# Binder replacements against a putative Trypanosoma haloacid dehalogenase hydrolase

The target is a putative haloacid dehalogenase hydrolase from Trypanosoma, or possibly one domain of it.

Target sequence: MPQCGTEKHVSAPPSYTGPFVAVVVDLDGTILDDNHRVSDVTKATLYEVASCGVHIIIATGRPREGVAAIEQELNSYFRCNSRVPGRATSLAEVKGFHLVASNGARIYNTTGELISAESIDNSVVRAIYERVTESNINANSEDSMLVSVHQTGAWWVNNVLPEEWLRRKYGTLPEVRQNLSDFPTDGVGKICLRSFNEGTLRTFQKELDTKYEHYITTVMTSDHCLDIMPKGVSKASALRMVGEILNFEPHRDAIAFGDSLNDRDMLESVAKGCIMKNGKNELKELLPHVEVVGCNEEDGVAHKLREVFLLS

Starting minibinder sequence: MTQAEIFQKQDPEFIEKVLTLSDDELKEFFKELTEKVAKEHGFNDDETKYLDNFFTFFFIFVKDTPNDD

The predicted pose of the binder on its target:
């Protein structure tokens, strides 16, 4: 007979028989609160789920550098709980989580090793830099585009930003180069364009989609943010690749949580998608049959997972 | 005064303004702040434009951040 009912919250039965093999969570607006932290309840819940032999996957738009503090905090929690005497001999080994960064352009395994890198064609990157530079020359501040570039091992921006706020949110600072001609074109996994004027971004998106249809995928992640990835790269495509590596099928075996438009394809393609209560109204309208769970400030992911996995 | 020093000096009030004002109210707030700082430091037009862009992009980063990089 399984050891049901007498086990501690960090204990799990030797074999898991539930409906899901993988849990996929976004960071901002999902498992991070509005202070950009993961609550103790959420850390404990993710550990308990992992202890059932379930894969934990973080899928974020952030560059790897902007996840480092959160990675350290979660890995420290997992390590501490995995070394409780008596537990390791009777429970599934908790190896950590896979990280899908930059909307799928980079994938890291449980030891932090880069196992997949997709990059935008160098000439297309250069052409985008030139086009944004041209657009910015005479733009007022509202129409100007801030450029954020995710390279393997580096994060670049074209304007000075508030350092204390960046450290609090991301735990790191980007490289700053005022001129896009000084930006790298090799190894670029994501270009993010931000502007106060949504119309400027949507017009630019249409231009890019028409001209570079075979090279890039674009998403208006928010009213002020246009994300550009290599063709076919998304959180959904990266999750399928993780499934191939870990031998699971997202459409049958995964539950996923997200809050914005870069999560749309993933939430639609998994066995169980969940939209955060604080999620974008446009996302809820596009996915009207996907369950809405609690908000990020109220541990909505943790509460749903505790229900699904029958945790205390 | 550097941009970082300006931000730190106004951090509690600045963050509260960004989080509570409408977009139109924030535009006016940043315009007034840019004019004040530019006058205090004798900024030329290029320096003033740079400062205006800094506040505009800070607004975007703070208000729009949950779902971006």
């Amino acid at each position: 007979m399984p050891q049901c009912g007498t086990e501690k919250h960090v204990s799990a039965p030797p074999s898991y028989t539930g409906p899901f093999v993988a849990v996929v969570v976004d960071l901002d607006g999902t498992i991070l609160d509005d202070n950009h932290r993961v609550s103790d309840v959420t850390k404990a819940t993710l550990y308990e789920v992992a202890s059932c032999g379930v894969h934990i996957i973080i899928a974020t738009g952030r560059p790897r550098e902007g996840v480092a503090a959160i990675e350290q905090e979660l890995n420290s929690y997992f390590r501490c709980n995995s070394r409780v005497p008596g537990r390791a001999t009777s429970l599934a080994e908790v190896k950590g989580f896979h990280l899908v960064a930059s909307n799928g352009a980079r994938i890291y395994n449980t030891t932090g090793e880069l196992i997949s890198a997709e990059s935008i064609d160098n000439s297309v990157v250069r052409a985008i830099y030139e086009r944004v530079t041209e657009s910015n020359i005479n733009a007022n501040s509202e129409d100007s585009m801030l450029v954020s570039v995710h390279q393997t091992g580096a994060w670049w921006v074209n304007n000075v930003l508030p350092e204390e706020w960046l450290r609090r949110k991301y735990g790191t600072l980007p490289e700053v180069r005022q001129n896009l001609s000084d930006f790298p074109t090799d190894g670029v996994g994501k270009i993010c364009l931000r502007s106060f004027n949504e119309g400027t971004l949507r017009t630019f998106q249409k231009e890019l989609d028409t001209k570079y249809e075979h090279y890039i995928t674009t998403v208006m992640t928010s009213d002020h943010c246009l994300d550009i990835m290599p063709k076919g790269v998304s959180k959904a495509s990266a999750l399928r690749m993780v499934g191939e590596i870990l031998n699971f099928e997202p459409h049958r075996d995964a539950i996923a949580f997200g809050d914005s438009l870069n999560d749309r394809d993933m939430l639609e393609s998994v066995a169980k998608g969940c939209i955060m209560k604080n999620g974008k109204n446009e996302l809820k309208e596009l996915l009207p049959h996907v369950e809405v769970v609690g908000c990020n400030e109220e541990d909505g992911v943790a509460h749903k997972l505790r229900e699904v996995f029958l945790l205390s | 005064m550097t941009q970082a020093e300006i931000f730190q000096k106004q951090d509690p009030e600045f963050i509260e303004k960004v989080l509570t004002l409408s977009d139109d109210e924030l535009k006016e707030f940043f315009k007034e702040l840019t004019e004040k700082v530019a006058k205090e430091h004798g900024f030329n037009d290029d320096e003033t434009k740079y400062l205006d862009n800094f506040f505009t992009f800070f607004f975007i980063f703070v208000k729009d951040t949950p779902n971006d990089d």

All structures here, and all judgments of whether binding rises, falls or holds, are computed rather than measured.

## 1. Position 64

What happens when the starting binder changes from aspartate 64 to leucine?

Predicted binding is stronger, and this mutant becomes the current lead. In helix 3, Asp64 hydrogen-bonds to the target's Ser222 and rests against His224. Leucine gives up that bond but reaches both Phe196 and His224 of the target, and these rings probably suit a nonpolar neighbor better than a carboxylate. Nearby, binder Thr65 switches its hydrogen bond from target Lys169 to Arg194.

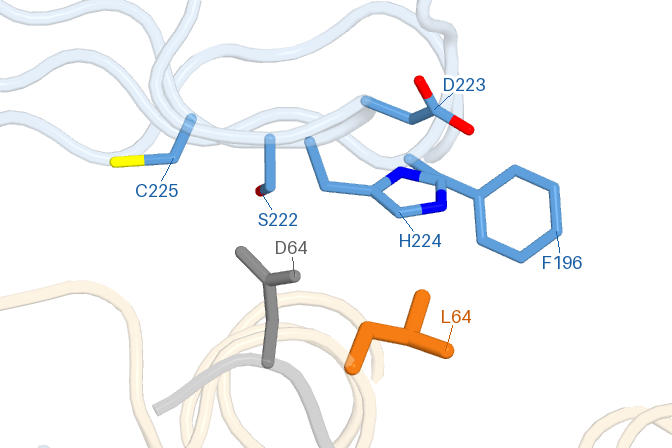
Aspartate 64 to leucine, with the old side chain gray, the new one orange, and target residues including Phe196, Ser222 and His224 blue. Each close-up shows one of several predicted models, with close polar atoms joined by dashes; some don't hold up in repeat predictions, and the text doesn't count them.

## 2. Position 58

How does the current lead respond to phenylalanine 58 to threonine?

Predicted binding improves, so the replacement is kept. Both side chains lie against target Pro162 from helix 3, so the local contact does not explain the gain. Elsewhere, binder Lys27 forms a salt bridge with target Glu142, and binder Lys49 a hydrogen bond to the backbone of target Asn136, which may contribute.

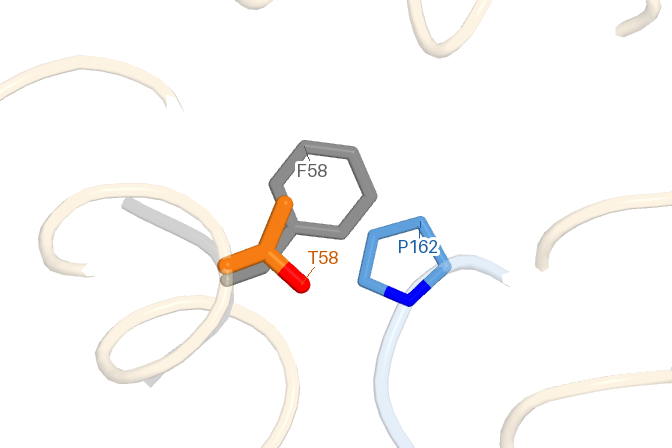
Phenylalanine 58 to threonine, beside target Pro162.

## 3. Position 50

What is the effect of tyrosine 50 to threonine in helix 3?

Predicted binding is essentially unchanged, and the current lead stays. Tyr50 touches target Asn159 and Gln178 and hydrogen-bonds to the backbone of Val160, whereas the shorter threonine makes no lasting contact. The tyrosine's interactions apparently add little net benefit.

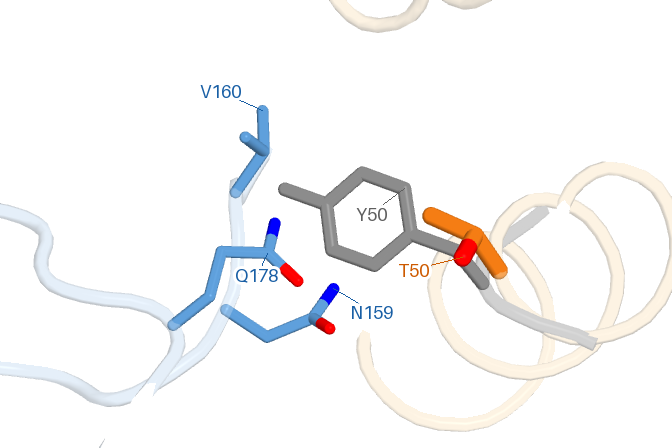
Tyrosine 50 to threonine, with target Asn159, Val160 and Gln178.

## 4. Position 64

How does leucine 64 to methionine compare with the current lead?

Predicted binding is about the same, so leucine remains. Methionine meets the same target rings, Phe196 and His224. The site seems to accept either a branched or a flexible, unbranched hydrophobic chain.

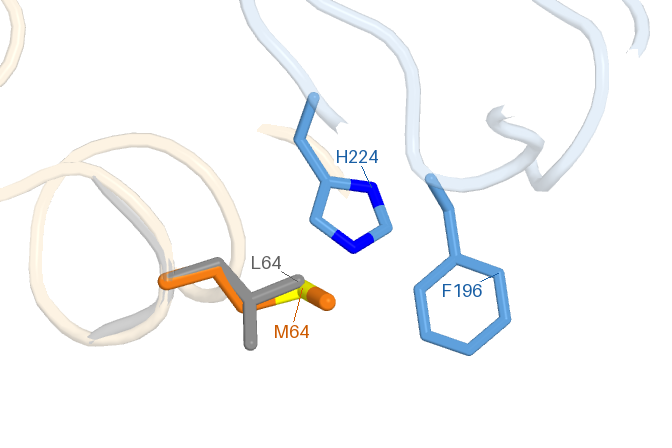
Leucine 64 to methionine, with target Phe196 and His224.

## 5. Positions 30 and 59

What follows from pairing phenylalanine 30 to lysine with phenylalanine 59 to isoleucine?

The pair strengthens predicted binding and is carried forward. In helix 2, Phe30 has no stable target contact, while lysine grazes target Ser141, a polar neighbor that may suit it. In helix 3, Ile59 only brushes target Phe196, against which Phe59 rests. Binder Thr56 now meets that ring, and binder Asn53 meets target Ser141. Neither replacement can be credited alone.

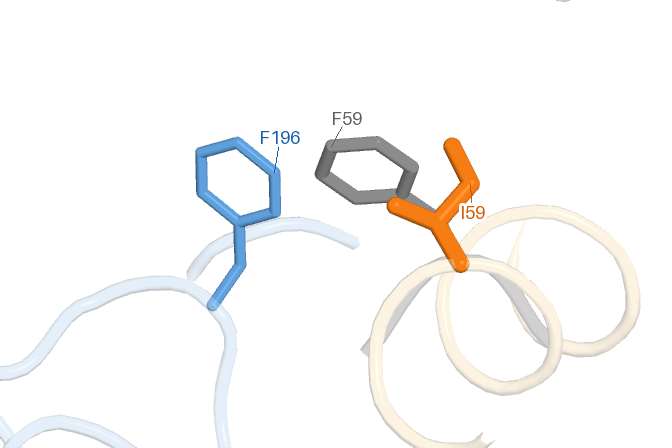
Phenylalanine 59 to isoleucine, beside target Phe196.

## 6. Position 68

What does aspartate 68 to methionine do in the binder's terminal loop?

It leaves predicted binding about level and is not adopted. Asp68 makes a salt bridge with target Lys280 and a hydrogen bond with Ser222. Methionine loses both but stays against target Thr221 and Cys225, while its backbone bonds to target Lys169 and Tyr170 instead of Arg194. The tail appears to exchange one arrangement for another of similar worth.

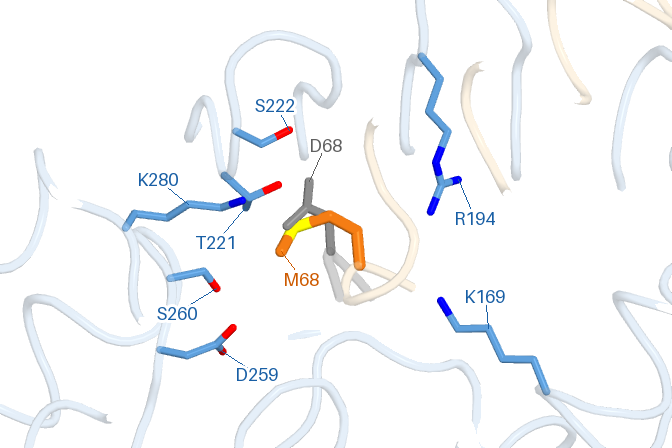
Aspartate 68 to methionine, with target residues including Lys169, Arg194, Ser222 and Lys280.

## 7. Position 60

How does a mutant with isoleucine 60 to aspartate fare?

Predicted binding is far weaker, so isoleucine stays. From helix 3, Ile60 fits against target Arg194, Ser195 and Phe196. Aspartate retains only Phe196, and the binder shifts on the target, with binder Glu16 now pairing with target Arg168. The likely cost is stripping water from a charge at a site suited to nonpolar packing, with no salt bridge to target Arg194 in return.

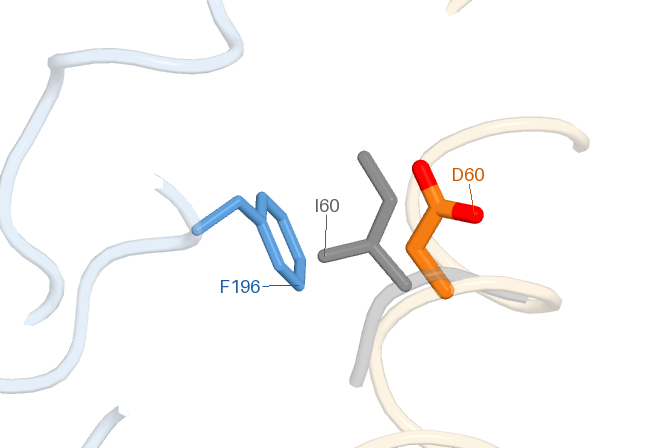
Isoleucine 60 to aspartate near target Phe196, with the earlier binder overlaid on the new pose.

## 8. Position 54

What comes of phenylalanine 54 to leucine, also in helix 3?

Predicted binding is reduced, and the current lead stands. Phe54 spans target Val160, Leu161 and Pro162, but leucine only skims Asn159 and Val160. Binder Phe7 picks up target Leu161 and Pro162 without making up the difference. This nonpolar stretch probably needs the ring's reach and broad face.

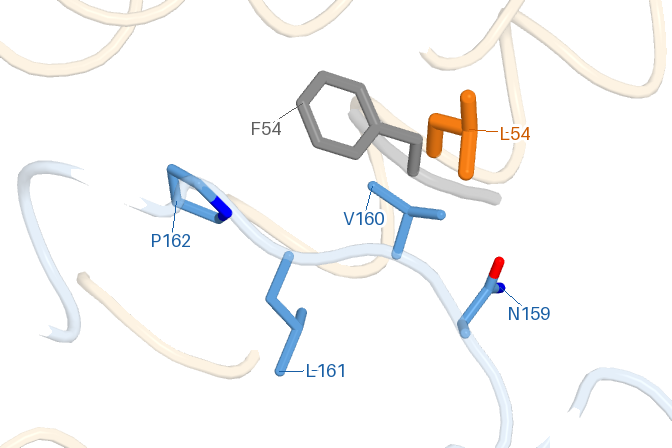
Phenylalanine 54 to leucine, with target Asn159, Val160, Leu161 and Pro162.

## 9. Positions 57 and 64

What if phenylalanine 57 to leucine accompanies leucine 64 to isoleucine?

This mutant has weaker predicted binding, and neither replacement is kept. Phe57, in helix 3, covers target Ser144, Met145, Leu146 and Asn159, while leucine reaches only Leu146 and Asn159. Ile64 preserves the contacts with target Phe196 and His224. Lost coverage at binder position 57 is the more visible explanation, but isoleucine's lower preference for helices could also matter.

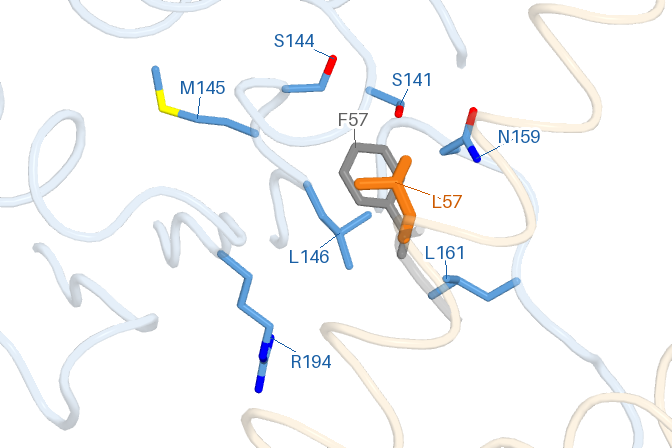
Phenylalanine 57 to leucine, with target residues including Ser144, Met145, Leu146 and Asn159.

## 10. Positions 15 and 61

How do isoleucine 15 to phenylalanine and phenylalanine 61 to isoleucine act together?

Predicted binding holds roughly steady, leaving the current lead in place. In helix 1, Phe15 keeps contact with target Trp165 but loses Pro162. In helix 3, Ile61 keeps target Leu161 and Trp165, gains Pro162, and loses Leu146, Tyr170 and Arg194. The patch may tolerate different hydrophobic shapes, or the replacements may offset each other.

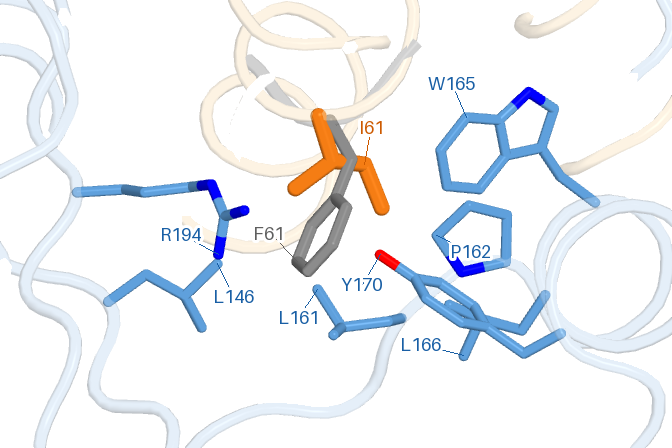
Phenylalanine 61 to isoleucine, with target residues including Leu146, Leu161, Pro162 and Trp165.

## 11. Positions 8, 61 and 68

What results from combining glutamine 8 to asparagine, phenylalanine 61 to leucine and aspartate 68 to leucine?

Predicted binding is improved, making this mutant the current lead. In helix 1, Asn8 preserves glutamine's hydrogen bonds to the target backbone at Leu161 and Glu163. Leu61 loses target Tyr170 but still sits among Leu146, Leu161, Trp165 and Arg194, a largely nonpolar setting that plausibly suits it. Leu68 gives up the salt bridge to target Lys280 and stays against Cys225, while binder Asp69 gains a salt bridge to target Lys190. This comparison cannot apportion the gain.

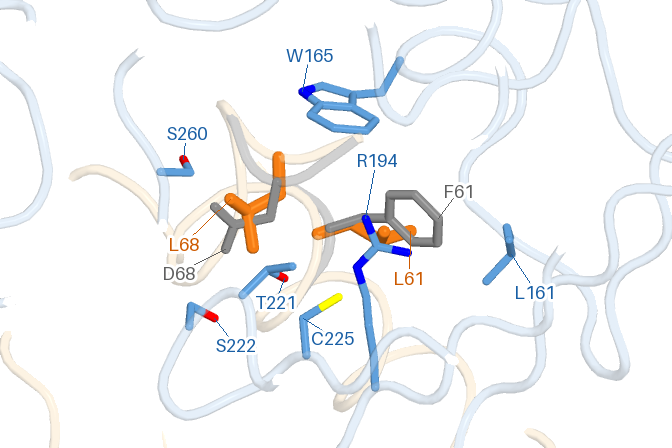
Aspartate 68 to leucine and phenylalanine 61 to leucine, with target residues including Leu161, Trp165, Arg194 and Cys225.

## 12. Positions 15, 66 and 67

What is the joint effect of isoleucine 15 to arginine, proline 66 to glutamate and asparagine 67 to glycine?

Predicted binding is greatly reduced, and all three are set aside. Ile15 lightly contacts target Pro162 and Trp165, whereas arginine brings a positive charge near target Arg168. In the binder's tail, Glu66 loses proline's backbone hydrogen bond to target Lys169, and Gly67 loses asparagine's contact with target Gly29. The whole binder moves. Charge repulsion and a floppier tail are both plausible causes, and cannot be separated here.

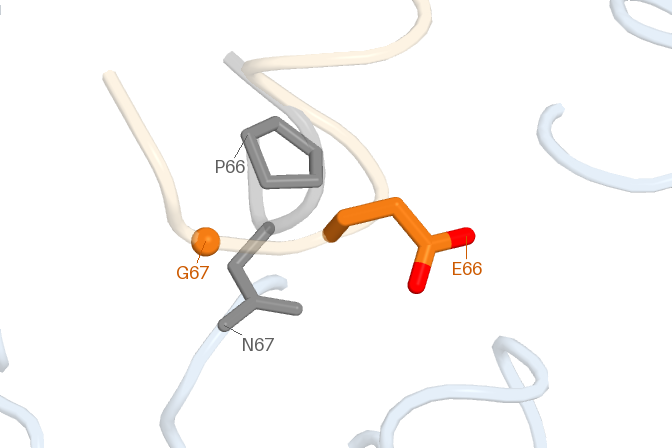
Asparagine 67 to glycine and proline 66 to glutamate, with the earlier binder overlaid on the new pose.

## 13. Position 7

Where does phenylalanine 7 to lysine leave the design?

Predicted binding is weaker, so phenylalanine is retained. Phe7, in helix 1, leans on target Val160, while lysine finds no lasting partner. Neighboring binder Asn8 also loses its hydrogen bonds to the target backbone at Leu161 and Glu163. The ring probably both covers the nonpolar valine and holds this part of the helix in position.

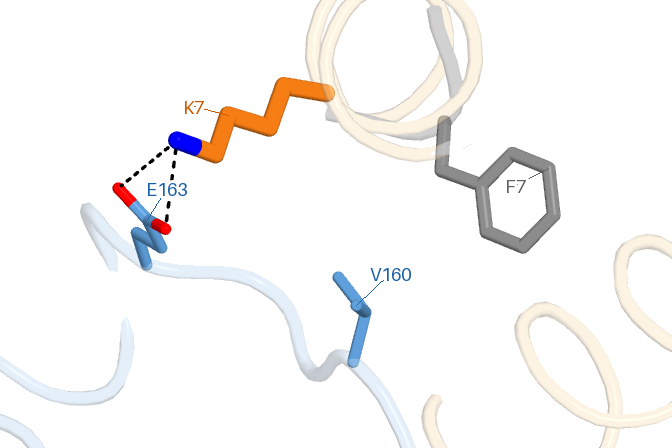
Phenylalanine 7 to lysine, with target Val160 and Glu163.

## 14. Positions 11, 59 and 68

How does the binder respond to aspartate 11 to glycine, isoleucine 59 to tyrosine and leucine 68 to proline?

There is no clear change in predicted binding, and the current lead stays. Gly11, in helix 1, loses aspartate's contact with target Pro162. Tyr59 meets target Phe196 more fully than isoleucine does. Pro68 loses the backbone hydrogen bond to target Lys169 and only grazes Thr221 and Cys225. The aromatic contact may balance the losses, or each effect may be small.

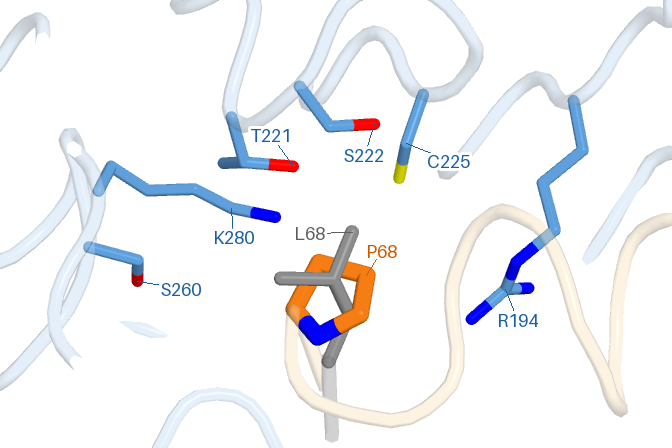
Leucine 68 to proline, with target residues including Thr221, Ser222 and Cys225.

## 15. Position 68

What happens with leucine 68 to glutamine alone?

Predicted binding is effectively unchanged, and leucine is kept. Glutamine retains leucine's contacts with target Lys169 and Cys225, touches Thr221 and Ser222, and adds hydrogen bonds to Ser260 and, through its backbone, Arg194. However, binder Asp69 loses its salt bridge with target Lys190 and approaches the negative target Asp28. The gains may be paid for by this neighbor.

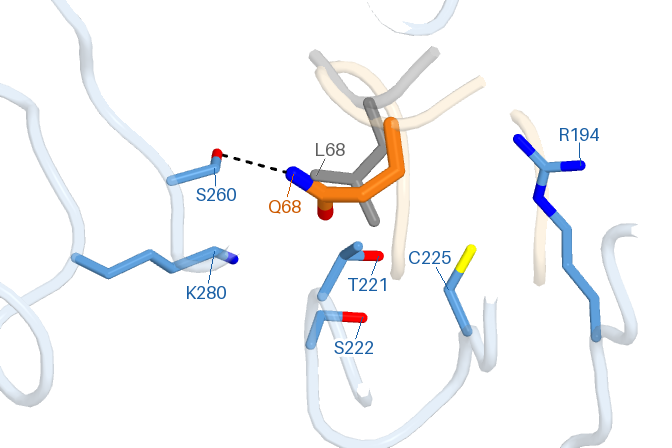
Leucine 68 to glutamine, with target residues including Arg194, Ser222, Cys225 and Ser260.

## 16. Position 68

What does returning leucine 68 to aspartate do?

Predicted binding remains similar, so the current lead stands. Aspartate recovers its bonds to target Arg194, Ser222 and Lys280 in place of leucine's backbone bond to Lys169, while binder Asp69 loses its salt bridge with target Lys190. Since this reversal costs little, the gain in mutant 11 probably comes from binder Asn8, Leu61 or both.

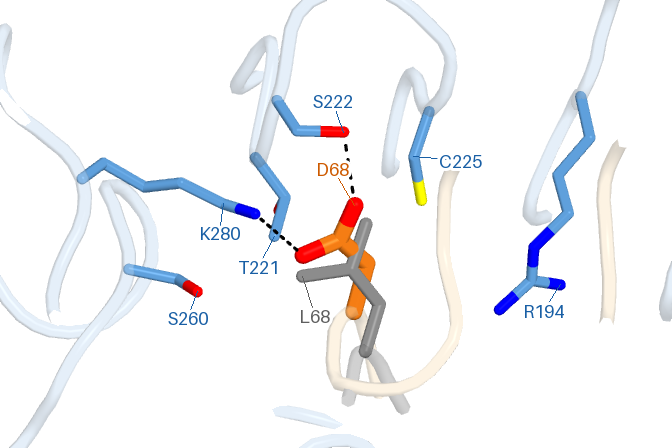
Leucine 68 to aspartate, with target residues including Arg194, Ser222 and Lys280.

## The best design and what the predictions favor

Mutant 11 is the best overall, with far stronger predicted binding than the start and a confidently modeled interface. It differs from the start by Asn8, Lys30, Thr58, Ile59, Leu61, Leu64 and Leu68.

Final sequence: MTQAEIFNKQDPEFIEKVLTLSDDELKEFKKELTEKVAKEHGFNDDETKYLDNFFTFTIILVKLTPNLD

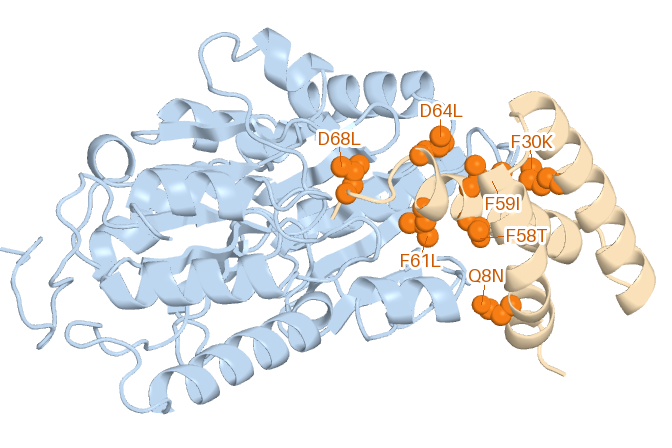
The final complex, with the target pale blue, the binder pale orange, and side chains that differ from the start as orange spheres.

The predictions favor a hydrophobic face on binder helix 3. Position 54 prefers an aromatic ring over target Val160 to Pro162, position 60 a nonpolar chain such as isoleucine against target Arg194 to Phe196, and position 64 leucine or methionine beside target Phe196 and His224. Binder Phe57 and Leu61 complete this face, although their evidence comes from combined replacements. Bulk is not favored everywhere: threonine outperforms phenylalanine at binder position 58, as do Lys30 and Ile59 taken together.

On binder helix 1, the models favor Phe7 against target Val160, with binder Asn8 bonding to the adjacent target backbone. Binder position 50 tolerates threonine, and position 68 accepts charged, polar and nonpolar residues.

The predictions argue against aspartate at binder positions 60 and 64, lysine at 7, and leucine at 54. They also disfavor pairing Leu57 with Ile64, and combining a positive charge near target Arg168 with the loss of binder Pro66 and Asn67.